Designing a minibinder against a DUF7768 domain

A tryptophan sits in the middle of the strand that our target, a DUF7768 domain-containing protein from Bacillota, offers to a 67-residue minibinder. The binder lays its own strand alongside and wraps three helices around the neighbouring surface. Every structure and every effect on binding described here is computed, not measured.

Target sequence: MCSPYAGDVEENIRKACAYCRYTVDQGYIPLAPHLYLPQFLDEESERELALFMDIALLSRCVELWVFGDVISAGMEKEIQYAQRKGKTIRYINEVK

Starting binder: MNYFIVFVLDNEDPEESRKIRKALREALDSGDGPKAARKFSIIYSVKILLEVLSDEDDLEDVLDELN

The two are predicted to dock like this:
């Protein structure tokens, strides 16, 4: 069954690929959990598990890059974690 | 979703990092880049999660951040 927002899903996947390519071109190795997490868990009803996975992944990462035009509201704990650990956080609005 | 977050892995081994980036770049440019990007992210997420779960200090630190 396709998402009721099939056009939005394809656009988000295209953006995710472009963002990962941008990160590789900058000399870094990207990890994009949002590409697969919805296939394995419901981030609303399984919020604690999703957060555990994100923090565990971030613990082995040096930077967190935020792509897009809006301030992240759904990743506040992950961003706060990166801040507490002194990881570089980048906000990138233009990739194309 | 109005933003997309990328976690940037540690580059401690430049040779390994270069090989990983080359392989990922090729996969992203393949005929099914989205599938390749998703598979790459799953594989490395599993690797990292297993490493964290197998290190008692790392696991405890992660759990403490959730509280």
């Amino acid at each position: 069954m396709c998402s009721p927002y099939a056009g939005d899903v394809e656009e988000n996947i295209r953006k995710a690929c472009a963002y990962c390519r941008y990160t590789v071109d900058q000399g870094y190795i990207p990890l994009a959990p949002h590409l697969y997490l919805p296939q394995f868990l419901d981030e609303e009803s399984e919020r604690e598990l999703a957060l555990f996975m994100d923090i565990a992944l971030l613990s082995r990462c040096v930077e967190l890059w935020v792509f897009g035009d809006v301030i992240s509201a759904g990743m506040e704990k992950e961003i706060q974690y990166a801040q507490r650990k002194g990881k570089t956080i980048r906000y990138i609005n233009e990739v194309k | 979703m109005n933003y997309f977050i990328v976690f940037v892995l540690d580059n401690e081994d430049p040779e390994e990092s270069r090989k990983i980036r080359k392989a990922l770049r090729e996969a992203l440019d393949s005929g099914d880049g989205p599938k390749a990007a998703r598979k790459f992210s799953i594989i490395y997420s599993v690797k990292i999660l297993l490493e964290v779960l197998s290190d008692e200090d790392d696991l405890e630190d992660v759990l403490d951040e959730l509280n």

All mutations are in the binder. Each mutant is built on the running best and compared with it, beginning with the starting design.

How is binding affected by phenylalanine 7 to tyrosine with alanine 37 to glutamate? Phe7, on the binder's strand, sits among target Leu31, Pro33, Leu57, Leu58 and Leu64, while Ala37 only grazes target Leu35. Predicted binding hardly changes, and the running best stays. Tyr7 adds a hydrogen bond to target Glu78, and Glu37 reaches target Cys20. The cost of placing polar groups in greasy surroundings may cancel these gains.

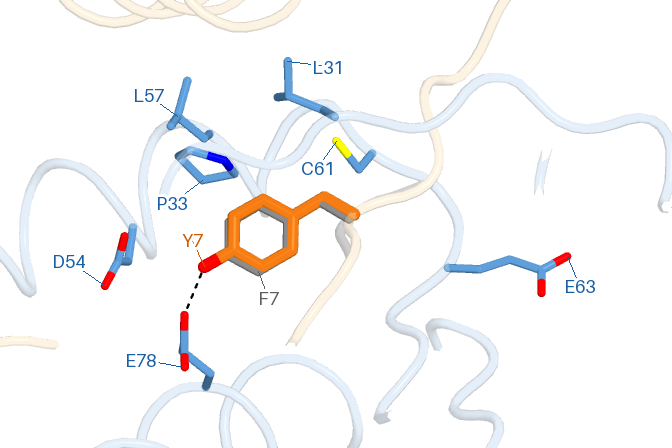
Phenylalanine 7 to tyrosine near target Leu31, Pro33 and Glu78, with the old side chain gray, the new one orange and the target's residues blue. Here and below, any dashes link polar atoms that lie close in one sampled model; the text follows the consensus of the predictions, so the two can differ.

Is binding gained or reduced with glutamate 65 to serine? Glu65, in the third helix, forms salt bridges with target Arg84 and Lys85. Neither: predicted binding is about the same, so we set it aside. Ser65 hydrogen bonds to Arg84, and the binder's Asp61 takes over the bridge to Lys85, which probably compensates.

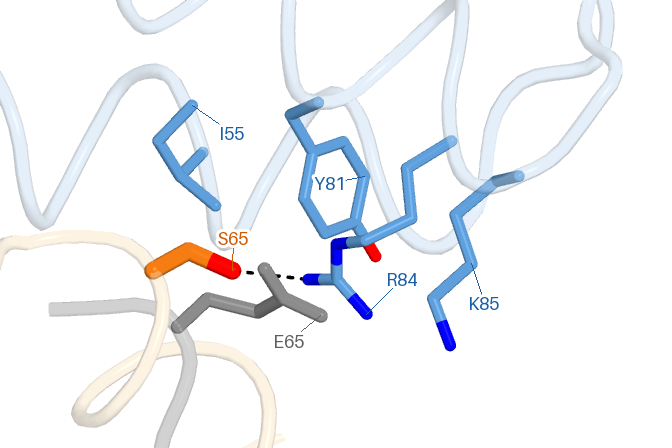
Glutamate 65 to serine beside target Tyr81, Arg84 and Lys85.

Does changing isoleucine 5 to serine make the binder grip more tightly than the running best? Ile5 rests on target Leu64, Val66 and Met75. No, modelled binding is essentially unchanged, and Ile5 stays. Ser5 gives up that packing but hydrogen bonds to target His34 and Glu78, apparently an even trade in a pocket with both polar and nonpolar walls.

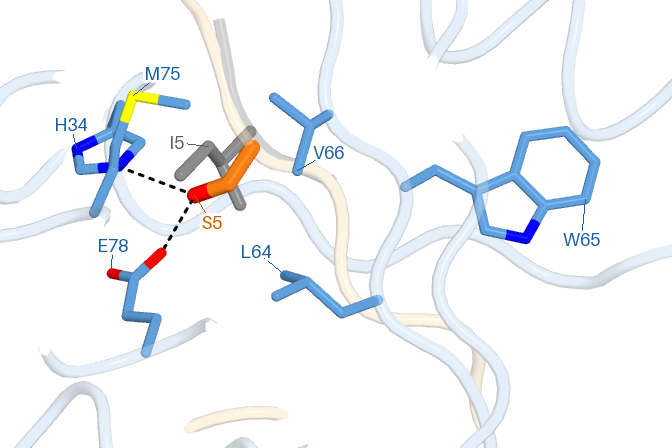
Isoleucine 5 to serine among target His34, Leu64, Met75 and Glu78.

What would you predict for serine 45 to threonine with valine 62 to glutamine? Ser45 hydrogen bonds to target Tyr36, and Val62 lies against target Phe52, Ile55 and Ala56. Engagement is predicted to weaken, and both are dropped. Thr45 keeps the hydrogen bond and Gln62 adds one to the backbone of Ala56, but the binder's Leu49 loses target Leu57. Either crowding by threonine or an amide on a hydrophobic patch could be responsible.

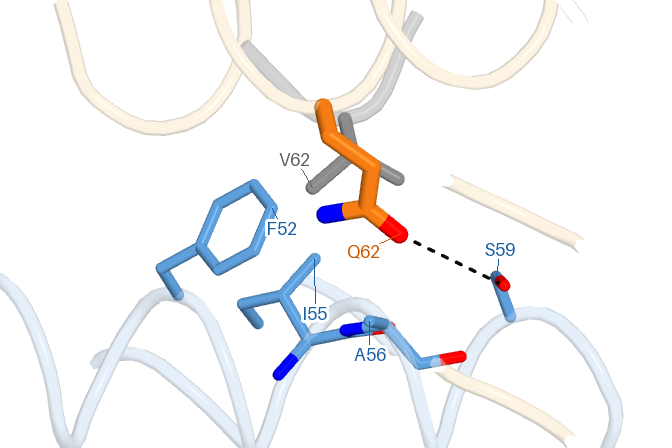
Valine 62 to glutamine against target Phe52, Ile55 and Ala56.

Would you regret ordering valine 8 to isoleucine? Val8 pairs its backbone with target Val62 and Glu63 and touches target Tyr28 and Trp65. No, predicted binding improves, and this mutant becomes the running best. Ile8 keeps those contacts and also packs against target Val62. It likely fills a little more space while retaining the branched shape that suits a strand.

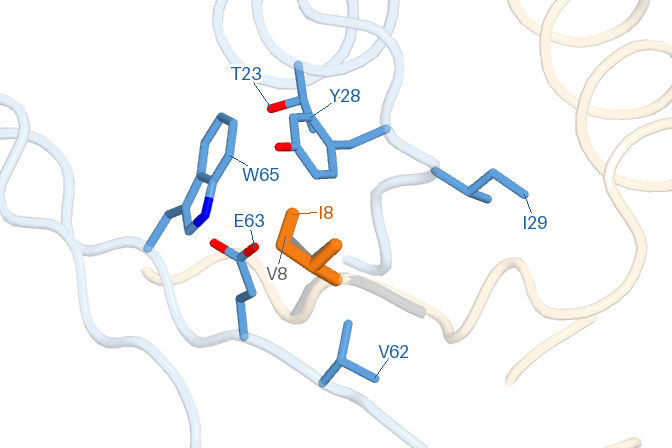
Valine 8 to isoleucine among target Tyr28, Val62, Glu63 and Trp65.

Should isoleucine 5 to leucine with aspartate 58 to leucine count as a gain-of-binding mutant? Ile5 lies by target Leu64, Val66 and Met75, and Asp58 forms a salt bridge with target Arg60. Yes, it is predicted to gain binding, and both mutations join Ile8 in the running best. Leu5 trades Met75 for target Glu78, Leu58 leans on Arg60, and the binder's Tyr3 shifts to hydrogen bond with target Glu76. Better packing may outweigh the lost bridge, though neither mutation can be credited alone.

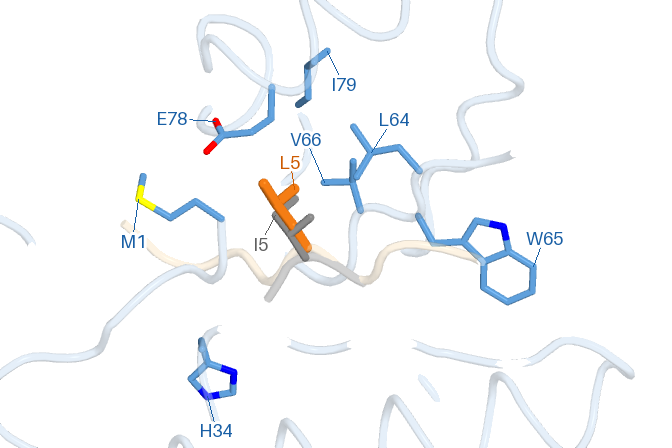
Isoleucine 5 to leucine near target Leu64, Val66 and Glu78.

How does binding respond to tyrosine 3 to methionine, serine 45 to threonine and leucine 66 to methionine? Tyr3 bonds to target Glu76, Ser45 bonds to target Tyr36, and Leu66 covers target Leu51, Phe52 and Ile55. Negatively, in the model, so none is kept. Met3 moves to target Val66, Val70 and Met75, giving up the hydrogen bond, and Met66 loses Ile55. Thr45 again coincides with the binder's Leu49 leaving target Leu57, which is suggestive without isolating it.

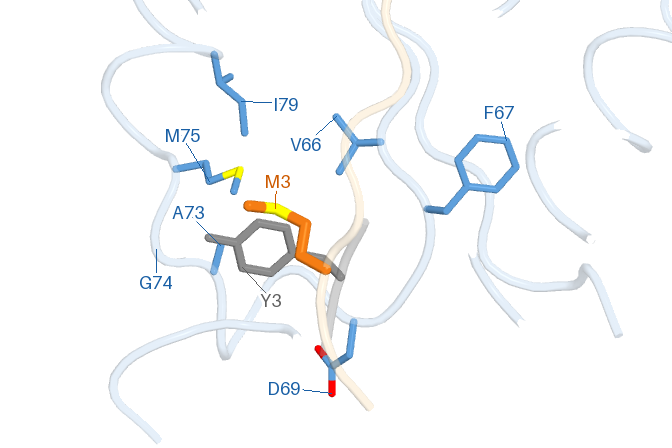
Tyrosine 3 to methionine near target Val66, Ala73 and Met75.

Is binding gained or reduced with leucine 5 to phenylalanine, leucine 53 to methionine and glutamate 65 to lysine? Leu5 touches target Leu64, Val66 and Glu78, Leu53 touches target Phe52, and Glu65 pairs with target Arg84 and Lys85. Reduced, by prediction, and the running best stands. Phe5 reaches target Pro4, Tyr5 and Pro33, but Met53 has no lasting contact and Lys65 faces positive charges. Since serine was tolerated at 65, repulsion is a likelier problem there than the missing bridges.

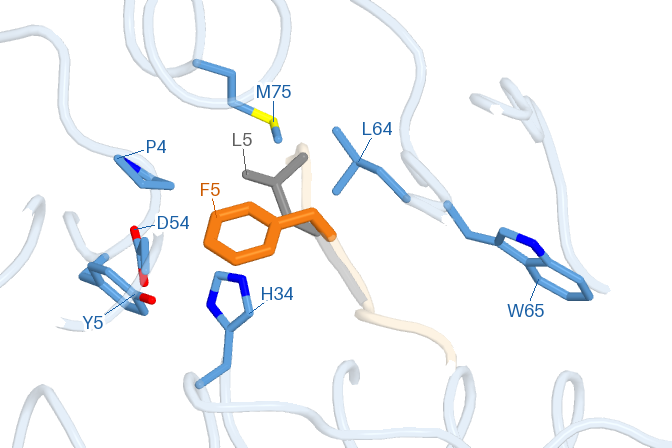
Leucine 5 to phenylalanine among target Pro4, Tyr5, His34 and Leu64.

Does combining asparagine 2 to glutamine, leucine 28 to lysine and proline 34 to lysine give a tighter binder? Asn2 makes a backbone bond with target Asp69, Leu28 rests on target Cys17, Cys20 and Arg21, and Pro34 on target Ile13 and Cys17. No, predicted binding is far weaker, and all are discarded. Gln2 loses the bond, Lys34 loses Ile13, and Lys28 leaves the cysteines and sits near positive Arg21. Charging this largely nonpolar patch is probably costly.

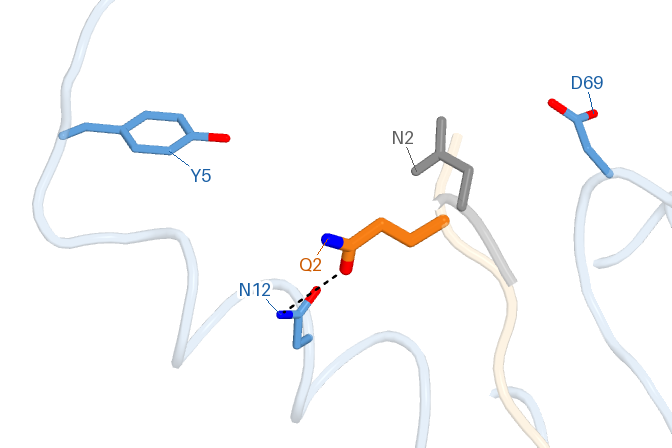
Asparagine 2 to glutamine near target Tyr5, Asn12 and Asp69.

What would you expect from arginine 21 to aspartate, arginine 25 to asparagine and valine 52 to alanine? Arg21 lies along target Gly27, Tyr28 and Ile29, Arg25 bridges to target Asp25, and Val52 touches target Ala56 and Arg60. Predicted engagement is far weaker, and the mutant is dropped. The model cannot place this binder reliably, so there are no new contacts to interpret. Shortening all these side chains may simply remove too much support.

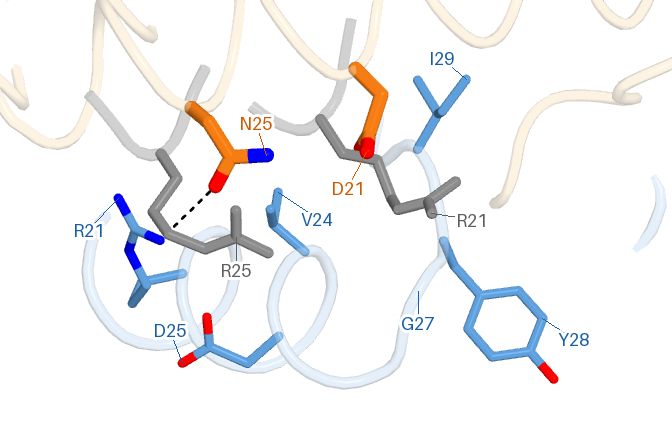
Arginine 25 to asparagine and arginine 21 to aspartate near target Val24, Asp25, Tyr28 and Ile29.

Would you regret ordering leucine 28 to arginine, proline 34 to serine and isoleucine 48 to methionine? Leu28 and Pro34 cover the patch around target Cys17, and Ile48 touches target Leu57 and Arg60. Probably, since predicted binding gets much worse, and none is carried forward. Met48 extends to target Leu31 and Cys61, and Arg28 finds target Asp25. However, Arg28 abandons the cysteines and lies near target Arg21, while Ser34 scarcely reaches the surface. Uncovering this patch again looks like the main cost.

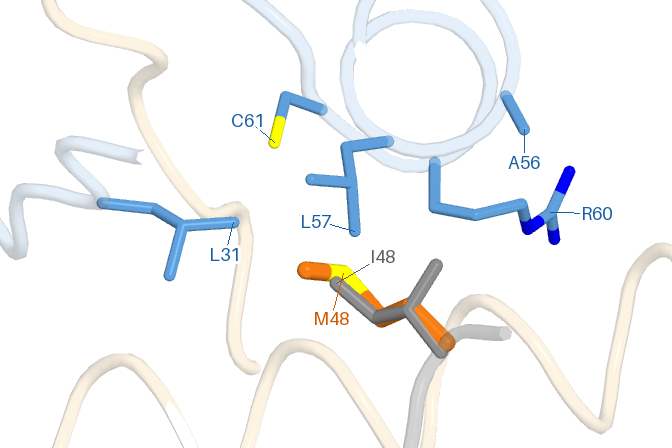
Isoleucine 48 to methionine among target Leu31, Leu57, Arg60 and Cys61.

Is phenylalanine 7 to tryptophan with glutamate 51 to glutamine a gain-of-binding mutant? Phe7 fills the pocket between target Leu31, Leu57 and Leu64, and Glu51 bridges to target Arg60. No, it is predicted to lose binding, so both original residues stay. Trp7 adds contact with target His34 and a hydrogen bond to the backbone of target Asp54, while Gln51 holds Arg60 by only a hydrogen bond. The larger ring may crowd the pocket, or the lost charge may matter.

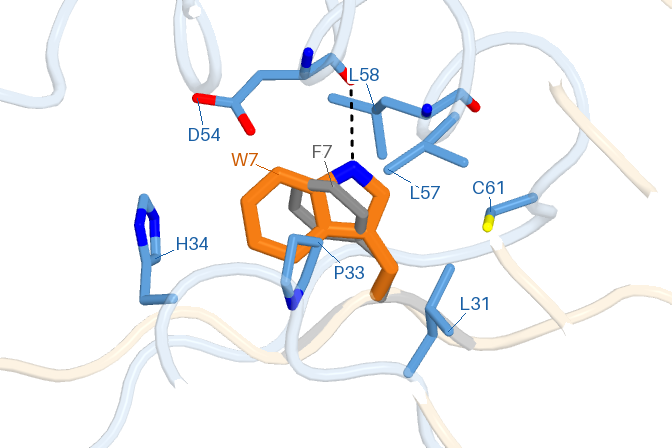
Phenylalanine 7 to tryptophan among target Leu31, His34, Asp54 and Leu57.

How is binding affected by leucine 66 to isoleucine? Leu66 sits on target Leu51, Phe52 and Ile55. It isn't, really, according to the prediction, and Leu66 stays. Ile66 touches the same residues, suggesting that this spot accepts either shape of hydrophobic side chain.

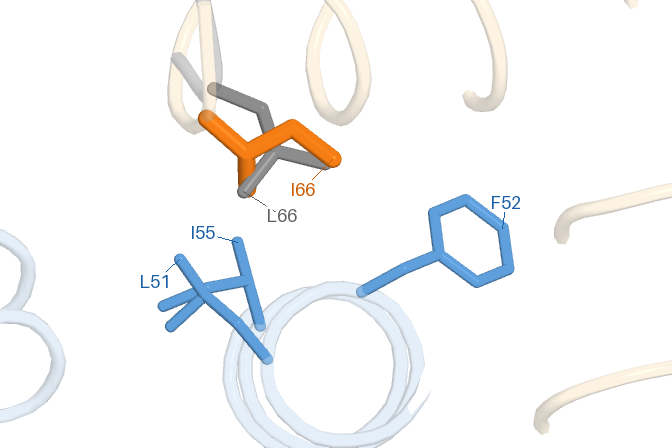
Leucine 66 to isoleucine against target Leu51, Phe52 and Ile55.

Is binding gained or reduced with arginine 21 to glutamate? The binder's Arg21 stretches across target Gly27, Tyr28 and Ile29. Predicted binding is reduced, and the arginine is retained. Glu21 only brushes the target. Arginine forms no salt bridge here, so its value probably lies in a long side chain that covers the loop.

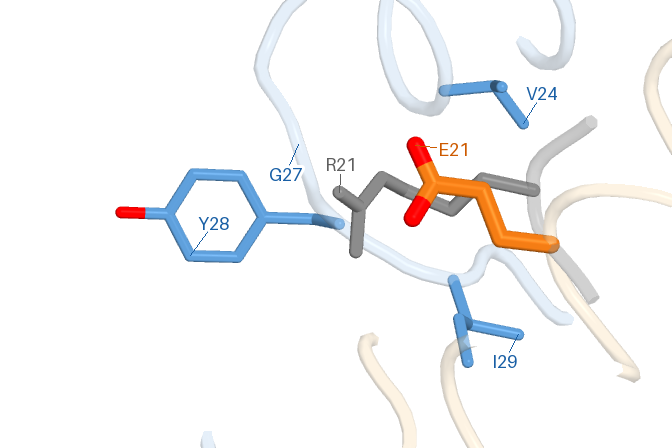
Arginine 21 to glutamate beside target Gly27, Tyr28 and Ile29.

Do phenylalanine 4 to asparagine, valine 6 to isoleucine and alanine 37 to methionine together tighten binding? Phe4 touches target Ala16 and Tyr19, Val6 touches target Pro30 and Phe67, and Ala37 hardly reaches target Cys17 and Leu35. Yes, the mutant is predicted to bind more tightly and becomes the running best. Asn4 hydrogen bonds to the backbone of target Phe67 and Val70, Ile6 picks up Tyr19, and Met37 settles on target Cys20, Pro30 and Leu35. Added packing and backbone bonding plausibly both help, but their shares are unknown.

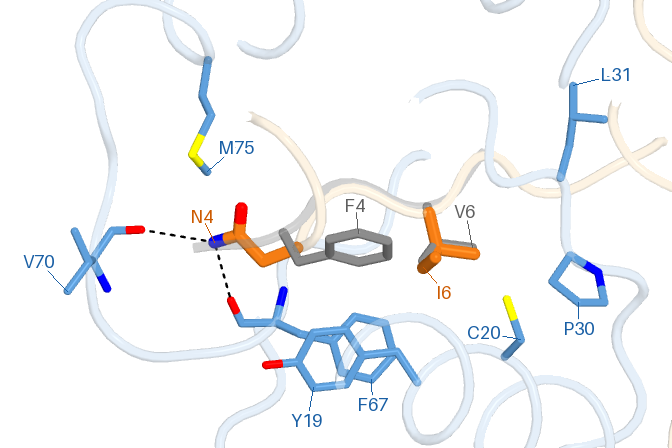
Valine 6 to isoleucine and phenylalanine 4 to asparagine near target Tyr19, Pro30, Phe67 and Val70.

What would you predict for leucine 5 to tyrosine, leucine 63 to tryptophan and glutamate 65 to arginine? Leu5 lies by target Leu64, Val66, Met75 and Glu78, Leu63 rests on target Phe52, and Glu65 pairs with target Arg84 and Lys85. Computed engagement is far weaker, and all are rejected. Tyr5 bonds to target Asp54, but the binder's Phe7 loses packing against target Leu31. Trp63 finds no new partner, and Arg65 confronts Arg84. Crowding and repulsion may be adding up.

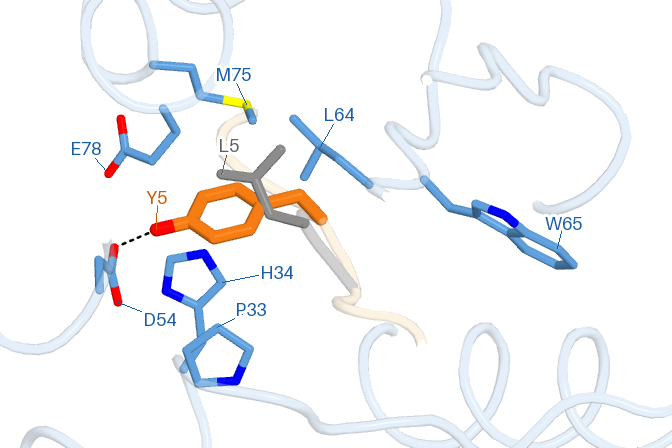
Leucine 5 to tyrosine among target Pro33, His34, Asp54 and Met75.

Would you regret ordering asparagine 2 to glutamine, arginine 21 to glutamate and leucine 66 to tyrosine? Asn2 now bonds to the backbone of target Gly74, Arg21 covers target Val24, Gly27 and Tyr28, and Leu66 covers target Leu51, Phe52 and Ile55. Probably, as predicted binding worsens, and the running best is unchanged. Gln2 adds hydrogen bonds to target His34 and Glu78, and Tyr66 bonds to target Glu48 while losing Ile55. Glu21 keeps only Gly27 and, having lowered predicted binding alone, is the leading suspect.

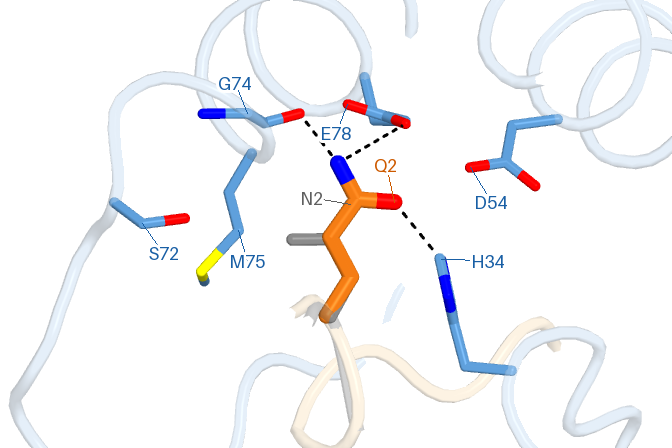
Asparagine 2 to glutamine near target His34, Gly74, Met75 and Glu78.

Should serine 45 to isoleucine with leucine 53 to glutamine be considered a gain-of-binding mutant? Ser45 hydrogen bonds to target Tyr36, and Leu53 touches target Phe52. No, it is predicted to lose a great deal of binding, and neither is kept. Ile45 cannot make the hydrogen bond, Gln53 has no stable contact, and the binder's Leu49 again leaves target Leu57. As with threonine, a branched residue at 45 may nudge the helix away, though the change at 53 could also contribute.

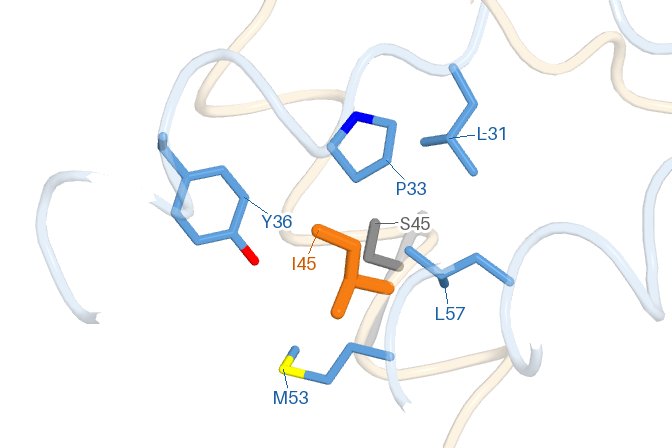
Serine 45 to isoleucine near target Pro33, Tyr36 and Leu57.

The best design overall carries Asn4, Leu5, Ile6, Ile8, Met37 and Leu58. It is predicted to bind far better than the starting design, with a confidently modelled interface.

Final binder: MNYNLIFILDNEDPEESRKIRKALREALDSGDGPKAMRKFSIIYSVKILLEVLSDEDLLEDVLDELN

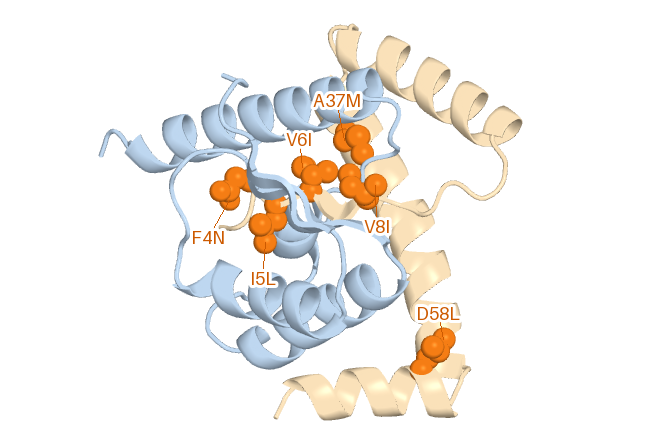
The final complex, with the target pale blue, the binder pale orange and the side chains that differ from the start as orange spheres.

The predictions favor a binder whose strand pairs with the target's backbone and presents close-fitting hydrophobic side chains: leucine at 5, isoleucine at 6 and 8, and phenylalanine at 7, with asparagine at 4 bonding to the backbone just ahead. On the binder's helices, they favor a long arginine at 21, nonpolar Leu28, Pro34 and Met37 over the patch around target Cys17 and Cys20, and a small serine at 45 beside target Tyr36. Hydrophobic residues at 53, 62, 63 and 66 cover target Phe52, while Glu51 and Leu58 meet target Arg60.

The clearest thing to avoid is glutamate at 21. Mutants with positive charge at 28 or 65, branching at 45, or bulkier rings at 5 or 7 than leucine and tyrosine respectively also fare worse, though always alongside other mutations. Across these models, a new hydrogen bond is no guarantee of improvement, and preserving snug packing is the safer guide.